# Designing an antibody Fv against a mistletoe lectin domain

The target is the ricin B-type lectin domain of beta-galactoside-specific lectin 4 from Viscum album: APREVTIYGFNDLCMESNGGSVWVETCVSQQNDRWALYGDGSIRPEQNQDQCLTSGRDSVAGINIVSCSGGSSGQRWVFTNEGAILNLKNGLAMDVANPGLGQIIIYPATGKPNQMWLPVP

The starting binder is an antibody Fv: VH: QVQLVQSGAEVKKPGASVKVSCKAFGYIFTDYHIHWVRQAPGQGLEWVGWIRPGNGKTNYAQKFQGRVTMTRDTSISTAYMELSRLRSDDTAVYYCARNGYDYDSDSYTSYWGQGTMVTVSS VL: DIQMTQSPSSVSASVGDRVTIACRASQSIYMFLNWYQQRPGKAPQLLIYAADNLQSGVPSRFSGSGSGTDFTLTINSLQPEDFATYYCQQYLSSPYTFGGGTKLEIK

Modelled complex:
């Protein structure tokens, strides 16, 4: 069974799904900030586990939520001991690029606080 | 090419409302926030709020809570800012701006409309 | 709200001078600071984002430094087109507050 978590990020914000989009937002006890972490490395909205967090563009910084397509490395992620979430297709880290807007991108790993994430059951 | 084009100048009496439009060109309107910033004559810049056009979510500076409403029409790539119960100290140029990380250029970008002068006088 | 205090409010300088402008946040904003240039009657133009990243097309005589609460914009070898008003802005959290501005005037 997948691990069901809230994913806390920079500035005490939570990773939140909104249809095909993902953002950081003020943490609330709502289903939009709950995720299922699968053994295959996919990160899926708890309420729609046919959908996968996906690196949306190889040369640009977008992240989307789209149908899980099995075998796609753009939908496989690794939580590192340093708190980063890395995409296996491109090796880039989830990054809070604009905290006030809640904007999340993929970006080279920097080790800075805006790339630190904590999954909590 | 990214461009933001605003509606024309407005003259209003105290107590009235004004609605300023901001039409976006050259990018996918729903991918980026639109900020509203105002500047009274001879004064500095003051952030009013933002709208996320993809879902209509808004965030307003506390000073404007209850008086400002930001909306959008995604079919015509246009954002709106409406300010009600106008006072003389609301006289300002109102700008819309697309400020934020640009996914295509992989850098922070900043595009501003030309500004809309709103004059509130008795 | 995060207060942004900009100093000086104005500065008079000559072409060729080195000018520094300070911006102080009331709490840590990490590196999430923009610098803008505004000419009279025009919309602001972004010079620097994330405290020290020069926007494409901005001359290299402009530089930014700082993190946390204290930030500096530096203009080396001032040119005639640099006489304008400069604003810092934090973008860590709403409201996205601006500094009060620094008017750079020709001496």
């Amino acid at each position: 069974a997948p691990r069901e978590v809230t994913i806390y990020g920079f500035n005490d914000l939570c990773m939140e799904s909104n249809g095909g989009s993902v953002w950081v937002e003020t943490c609330v006890s709502q289903q939009n900030d709950r995720w299922a972490l699968y053994g295959d490395g996919s990160i899926r909205p708890e309420q729609n586990q046919d959908q996968c967090l996906t690196s949306g563009r190889d040369s640009v910084a977008g992240i989307n939520i789209v149908s899980c397509s099995g075998g796609s490395s753009g939908q496989r992620w690794v939580f590192t001991n340093e708190g980063a979430i890395l995409n296996l297709k491109n090796g880039l880290a989830m990054d809070v690029a604009n905290p006030g807007l809640g904007q999340i991108i993929i970006y080279p790993a920097t080790g800075k606080p805006n790339q630190m994430w904590l999954p909590v059951p | 090419q990214v461009q933001l084009v605003q509606s024309g100048a407005e003259v209003k009496k105290p107590g009235a409302s004004v609605k300023v439009s901001c039409k976006a060109f050259g990018y996918i309107f729903t991918d980026y926030h639109i900020h509203w910033v105002r500047q009274a004559p001879g004064q500095g810049l003051e952030w009013v709020g933002w709208i996320r056009p993809g879902n209509g979510k808004t965030n307003y500076a506390q000073k404007f809570q209850g008086r400002v409403t930001m909306t959008r029409d995604t079919s015509i790539s246009t954002a709106y800012m409406e300010l009600s119960r106008l006072r003389s100290d609301d006289t300002a140029v109102y700008y819309c701006a697309r400020n934020g990380y640009d996914y295509d250029s992989d850098s922070y970008t900043s595009y501003w409309g030309q500004g809309t002068m709103v004059t509130v006088s008795s | 709200d995060i207060q942004m205090t900009q100093s000086p409010s104005s500065v008079s300088a000559s072409v060729g001078d080195r000018v520094t402008i300070a911006c102080r946040a009331s709490q840590s904003i990490y590196m999430f600071l923009n610098w803008y240039q505004q000419r009279p009657g025009k919309a602001p133009q972004l010079l620097i984002y994330a405290a020290d990243n020069l926007q494409s097309g901005v001359p290299s005589r402009f530089s930014g430094s700082g993190s946390g609460t204290d930030f500096t914009l530096t203009i080396n070898s001032l040119q005639p087109e640099d006489f304008a008003t400069y604003y810092c802005q934090q973008y860590l959290s709403s409201p996205y507050t601006f500094g009060g501005g620094t008017k750079l005037e020709i001496k």

The site centres on the target's Ala97 to Ile105 stretch, flanked by Trp23 and Glu25, which meet the binder's heavy chain, and Phe10 and Pro113, which meet its light chain. Residues marked heavy or light belong to the binder, and numbering is sequential along each chain.

All structures and binding effects here are computed, not measured. Each round alters the baseline, the best design so far.

## Heavy CDR3 and the light-chain loops

Heavy Tyr101 lies against target Ala97 and Ile105, its backbone hydrogen-bonded to Gln103, while heavy His35 and Gly100 only graze the target. Does heavy p.His35Ser + p.Gly100Gln + p.Tyr101Leu hurt binding?

Yes, predicted binding suffers, and the baseline stays. No reliable pose emerges. Glutamine may crowd a space suited to glycine, but the three effects cannot be separated.

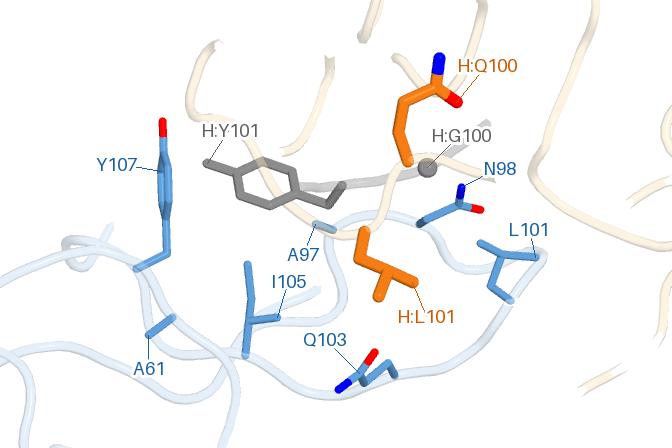
Heavy p.Tyr101Leu + p.Gly100Gln near target Ala97, Gln103 and Ile105, with old side chains gray, new ones orange and target residues blue. In every panel, a dashed line is a polar contact in that particular model; some don't hold up in repeat predictions, and the text doesn't count them.

Light Tyr30 touches target Phe10 and Pro113, and light Met31 skims target Lys112 and Asn114. Light Leu92 rests on target Phe10 and Pro99, with a backbone hydrogen bond to Gly100. Is complex formation favoured or disfavoured by light p.Tyr30Trp + p.Met31Phe + p.Leu92Gln?

Neither; the prediction is about the same, and the baseline stays. The pose is too uncertain to show whether the substitutions are individually harmless or cancel out.

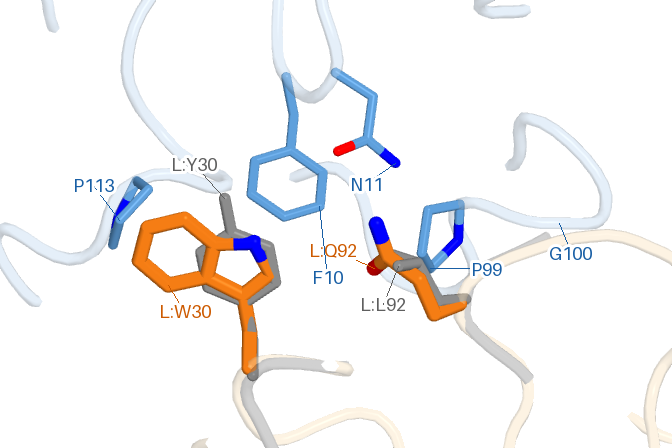
Light p.Leu92Gln + p.Tyr30Trp beside target Phe10, Pro99 and Pro113.

Heavy Tyr101 covers target Ala97 and Ile105, and light Asn53 has no stable contact. Light Tyr96 presses on target Gly100 and Leu101 and hydrogen-bonds to their backbone. What is the call on heavy p.Tyr101Val + light p.Asn53Thr + light p.Tyr96Phe: keep, cut or indifferent?

Keep; predicted binding improves greatly, and all three enter the baseline. Heavy Val101 touches target Ala97 and Gln103 and retains its backbone bond. Light Phe96 keeps the packing without the hydrogen bonds. Heavy His35 now meets target Leu101, while heavy Tyr103 loses its bond to target Ala61 and its contact with Ile105. A less polar surround may suit target Leu101, though no single substitution can take the credit.

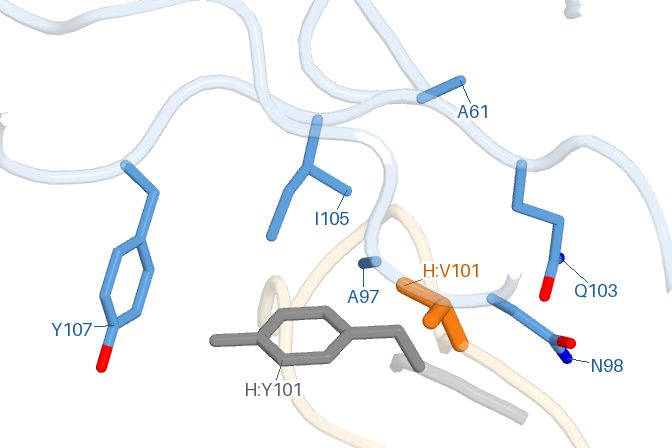
Heavy p.Tyr101Val among target Ala97, Gln103 and Ile105.

Heavy Ser110 has no lasting contact, light Met31 now touches target Lys112, and light Leu92 still rests on target Phe10 and Pro99. Does heavy p.Ser110Ala + light p.Met31Phe + light p.Leu92Asp bind more tightly than the baseline?

No; modelled binding is far weaker, and the set is dropped. Without a dependable pose, contacts cannot explain the loss.

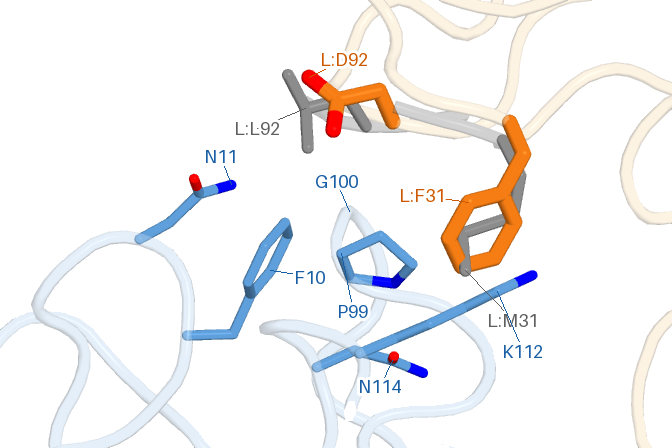
Light p.Leu92Asp + p.Met31Phe with target Phe10, Pro99 and Lys112.

With light Met31 against target Lys112, does light p.Met31Phe alone improve binding, or is it a liability?

Neither; it is predicted to be neutral, so methionine stays. The ring touches target Lys112 and Asn114, polar residues that probably offer it little hydrophobic reward. By itself, it does not account for the previous round's loss.

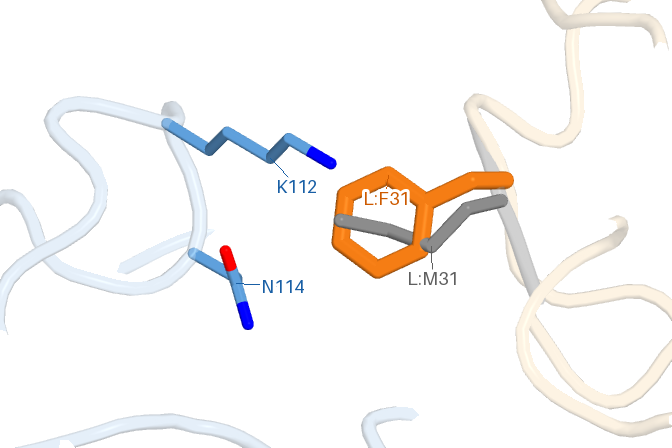
Light p.Met31Phe next to target Lys112 and Asn114.

Heavy Gly100 grazes target Asn98 and Gln103, light Met31 meets target Lys112, and light Leu92 covers target Phe10 and Pro99. Does heavy p.Gly100Ser + light p.Met31Phe + light p.Leu92Asp hurt binding?

No, it is predicted to help greatly, and all three are carried forward. Light Asp92 trades hydrophobic packing for a hydrogen bond to target Asn11, keeping its backbone bond to target Gly100. Heavy Ser100 only brushes the target, and light Phe31 touches target Lys112. Heavy Tyr103 gains backbone bonds to target Val60 and Ala61 and contact with Ile105, while heavy His35 and Val101 each lose some packing.

The same light-chain pair fares badly alongside heavy p.Ser110Ala, so the heavy-chain context matters. Serine at heavy 100 or 110 may help shape the CDR3 loop.

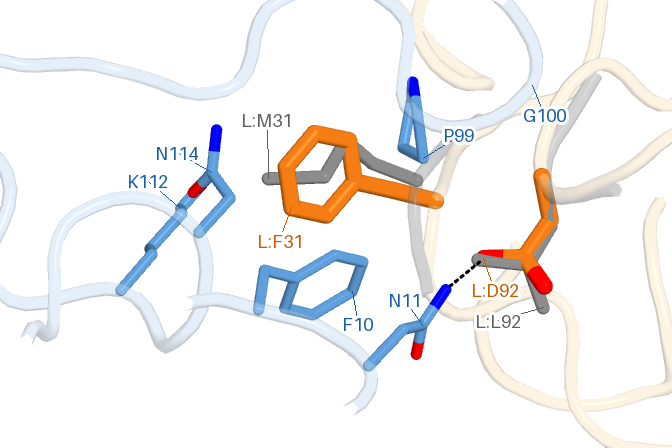
Light p.Leu92Asp + p.Met31Phe with target Asn11, Gly100 and Lys112.

Heavy Val101 now sits on target Ala97 and Ile105, its backbone bonded to Gln103. Is complex formation favoured or disfavoured by the reversion, heavy p.Val101Tyr?

Neither; computed binding hardly moves, and valine stays. Tyrosine preserves those contacts and adds target Tyr107, amid gains and losses elsewhere. Either side chain apparently covers this patch adequately, which cautions against crediting valine for the earlier gain.

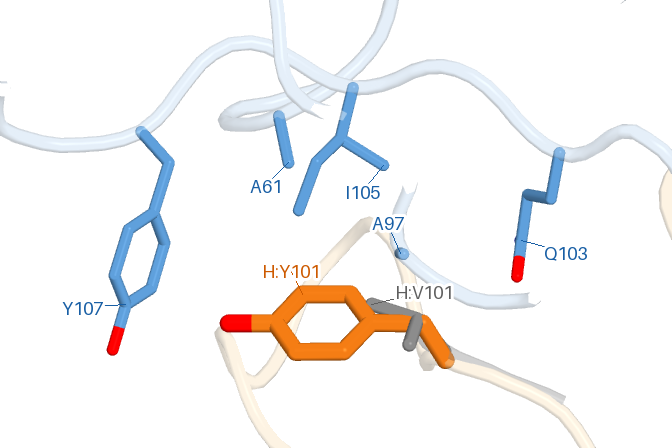
Heavy p.Val101Tyr beside target Ala97, Ile105 and Tyr107.

## Heavy CDR2 and the patch around target Phe10

Heavy Arg52 lies on target Trp23, forms a salt bridge with Glu25 and hydrogen-bonds to the Leu101 backbone. Light Tyr91 touches target Asn98 and shares a backbone bond with target Gly100, which light Ser94 grazes. Is heavy p.Arg52Val + light p.Tyr91Met + light p.Ser94Tyr one to keep, cut or treat with indifference?

Cut; predicted binding worsens sharply, with no trustworthy pose. Valine has neither arginine's reach nor its charge, a plausible cause, although the light-chain substitutions may contribute.

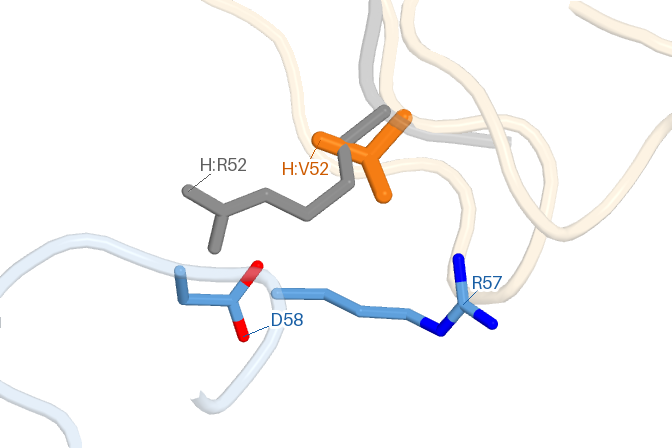
Heavy p.Arg52Val, with the old binder laid onto the new pose, near target Arg57 and Asp58.

Heavy Asn55 makes only glancing contact with target Asn18. Does the heavy p.Asn55Asp variant bind more tightly than the baseline?

No, modelled binding is essentially unchanged, and asparagine stays. Aspartate hydrogen-bonds to target Asn18, but heavy Arg52 and Tyr103 lose their bonds to target Leu101 and Val60, respectively. The gain and losses may offset each other.

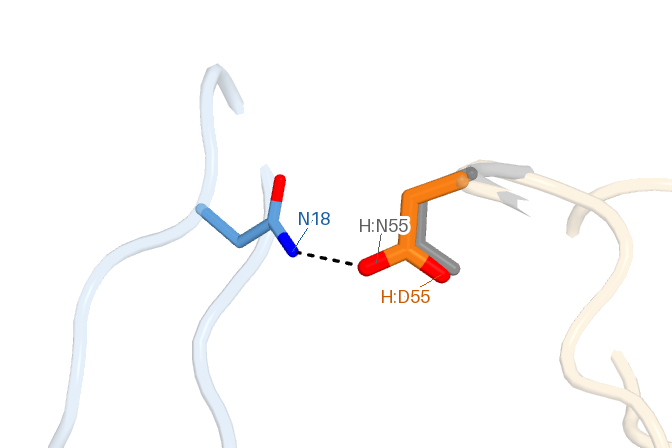
Heavy p.Asn55Asp beside target Asn18.

Light Phe32 nestles among target Phe10, Pro99 and Asn114. Light Tyr91 touches target Asn98, light Asp92 bonds to target Asn11, and both hold the target Gly100 backbone. Does light p.Phe32Glu + p.Tyr91Gln + p.Asp92Leu improve binding, or is it a liability?

It is a large predicted liability and is discarded. The pose is unresolved, but removing two rings and placing a charge by a mostly nonpolar patch is probably costly. Leucine at light 92 appears in earlier baselines, making it a less likely culprit.

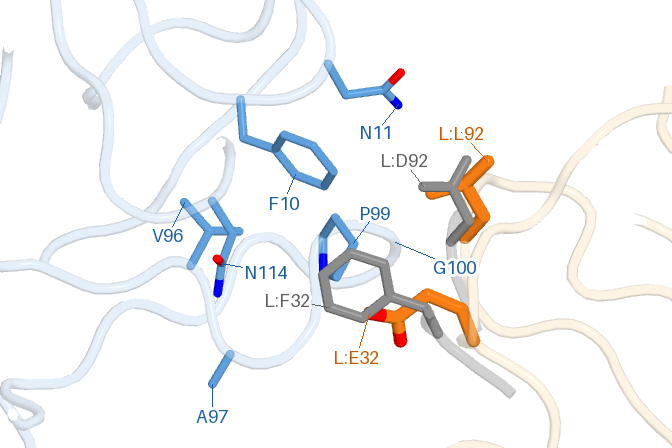
Light p.Phe32Glu + p.Asp92Leu among target Phe10, Asn11, Pro99 and Asn114.

## Around target Ile105, Trp23 and Leu101

Heavy Asp106 leans on target Tyr107. Does heavy p.Asp106Gly hurt binding?

No, it is predicted to help slightly and joins the baseline. Glycine just brushes target Ala61 and Ile105, and heavy Tyr103 loses its bond to target Val60. These contacts do not explain the gain; shedding a charge near nonpolar residues, or freeing the loop, might.

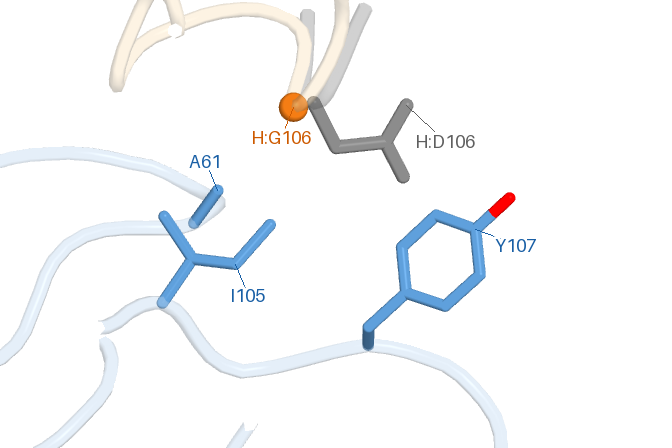
Heavy p.Asp106Gly near target Ala61, Ile105 and Tyr107.

Heavy Val101 covers target Ala97 and Ile105, while light Tyr30 and Phe32 together contact target Phe10, Pro99, Pro113 and Asn114. Is complex formation favoured or disfavoured by heavy p.Val101Ser + light p.Tyr30Asn + light p.Phe32Val?

Strongly disfavoured in the prediction, so the baseline stands. No convincing pose is found. Smaller or more polar side chains probably strip hydrophobic packing from two patches at once.

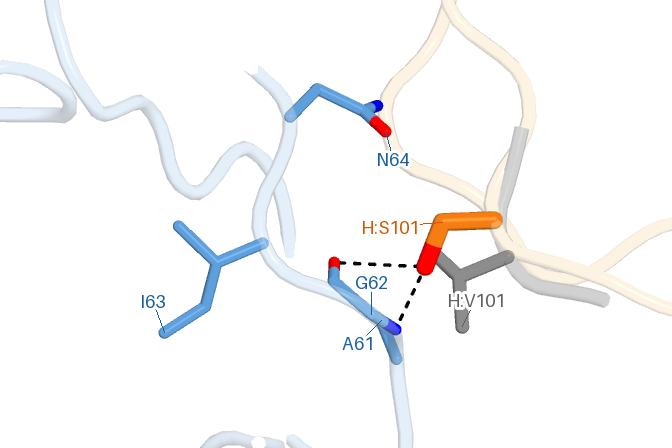
Heavy p.Val101Ser, with the old binder laid onto the new pose, near target Ala61, Gly62, Ile63 and Asn64.

Heavy His33 fits against target Trp23 and Leu101. What is the call on heavy p.His33Arg: keep, cut or indifferent?

Cut; computed binding worsens. Arginine touches target Leu101 and bonds to its backbone but leaves Trp23. Heavy Arg52 and Lys57 both lose their salt bridges to target Glu25, and a new one between heavy Asp104 and target Arg57 evidently does not compensate. Another long, positive side chain likely unsettles this already basic cluster.

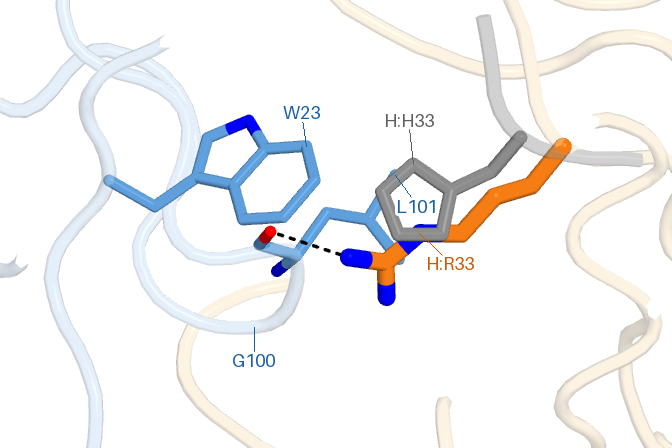
Heavy p.His33Arg with target Trp23, Gly100 and Leu101.

Heavy Arg52 engages target Trp23, Glu25 and Leu101, heavy Asp104 skims target Ser59 and Val60, and light Phe32 meets target Phe10, Pro99 and Asn114. Does heavy p.Arg52Leu + heavy p.Asp104Met + light p.Phe32Leu bind more tightly than the baseline?

No; predicted binding is much weaker, and none is retained. The pose is uncertain, but leucine can supply neither arginine's salt bridge nor phenylalanine's flat face, and either loss could matter.

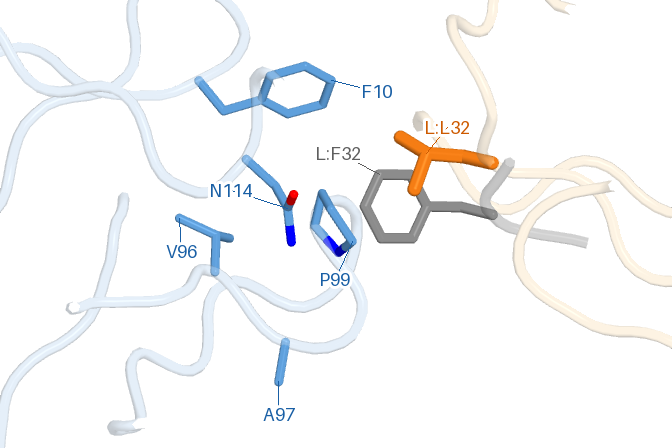
Light p.Phe32Leu among target Phe10, Pro99 and Asn114.

Heavy Arg52 holds the same three partners, heavy Gly106 grazes target Ala61 and Ile105, and light Phe96 lies on target Gly100 and Leu101. Does heavy p.Arg52Gln + heavy p.Gly106Leu + light p.Phe96His improve binding, or is it a liability?

It is a predicted liability, and the baseline stays. Heavy Gln52 keeps only the contact with target Trp23. Heavy Leu106 reaches target Ala61 and Tyr107, and light His96 retains its packing and bonds to the target Gly100 backbone. Other hydrogen bonds appear, but heavy Val101 leaves target Ile105 and heavy Tyr103 loses its bond to target Gln103. These losses and the missing salt bridge may outweigh the additions.

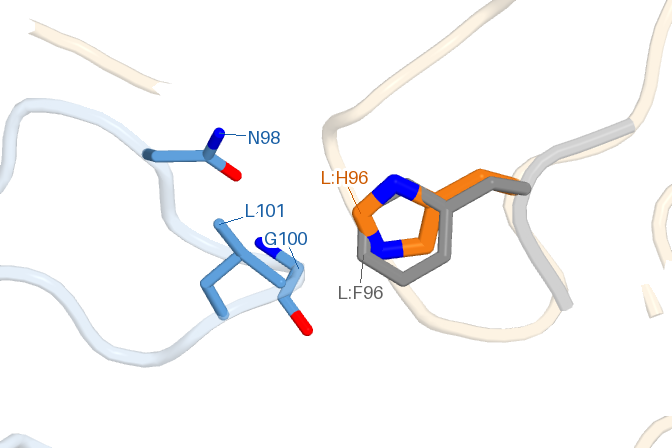
Light p.Phe96His beside target Asn98, Gly100 and Leu101.

## The whole interface

The best design carries heavy p.Gly100Ser + p.Tyr101Val + p.Asp106Gly and light p.Met31Phe + p.Asn53Thr + p.Leu92Asp + p.Tyr96Phe. Its interface is confidently modelled, and its predicted binding is far better than the starting design's.

Its sequence is: VH: QVQLVQSGAEVKKPGASVKVSCKAFGYIFTDYHIHWVRQAPGQGLEWVGWIRPGNGKTNYAQKFQGRVTMTRDTSISTAYMELSRLRSDDTAVYYCARNSVDYDSGSYTSYWGQGTMVTVSS VL: DIQMTQSPSSVSASVGDRVTIACRASQSIYFFLNWYQQRPGKAPQLLIYAADTLQSGVPSRFSGSGSGTDFTLTINSLQPEDFATYYCQQYDSSPFTFGGGTKLEIK

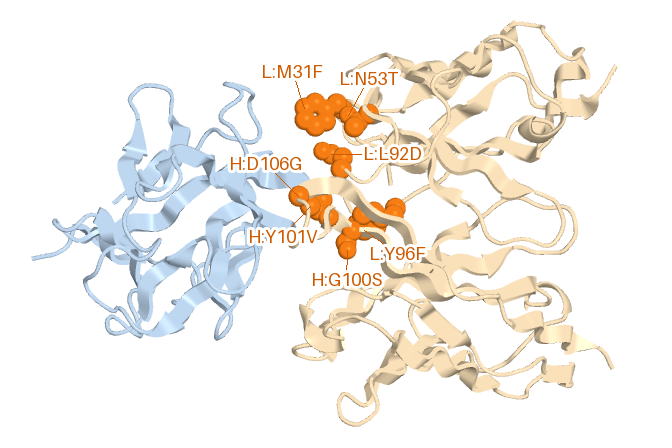
The final complex, with the target pale blue, the binder pale orange and side chains that differ from the start as orange spheres.

What does this target want from a binder? The predictions favour rings around target Leu101, supplied by heavy His33, His35 and Trp50 and light Phe96, and positive charges at heavy 52 and 57 facing target Glu25. They favour aromatics at light 30 and 32 against target Phe10, and valine or tyrosine at heavy 101, with heavy Tyr103, over target Ile105. Light Tyr91 and Asp92 hold the target Gly100 backbone, although aspartate's success depends on the accompanying substitutions. Small residues suit heavy 100 and 106.

The predictions disfavour arginine at heavy 33 and every tested combination that replaces heavy Arg52 or light Phe32, though neither is changed alone. They give little reward for new contacts gained at the expense of this central network.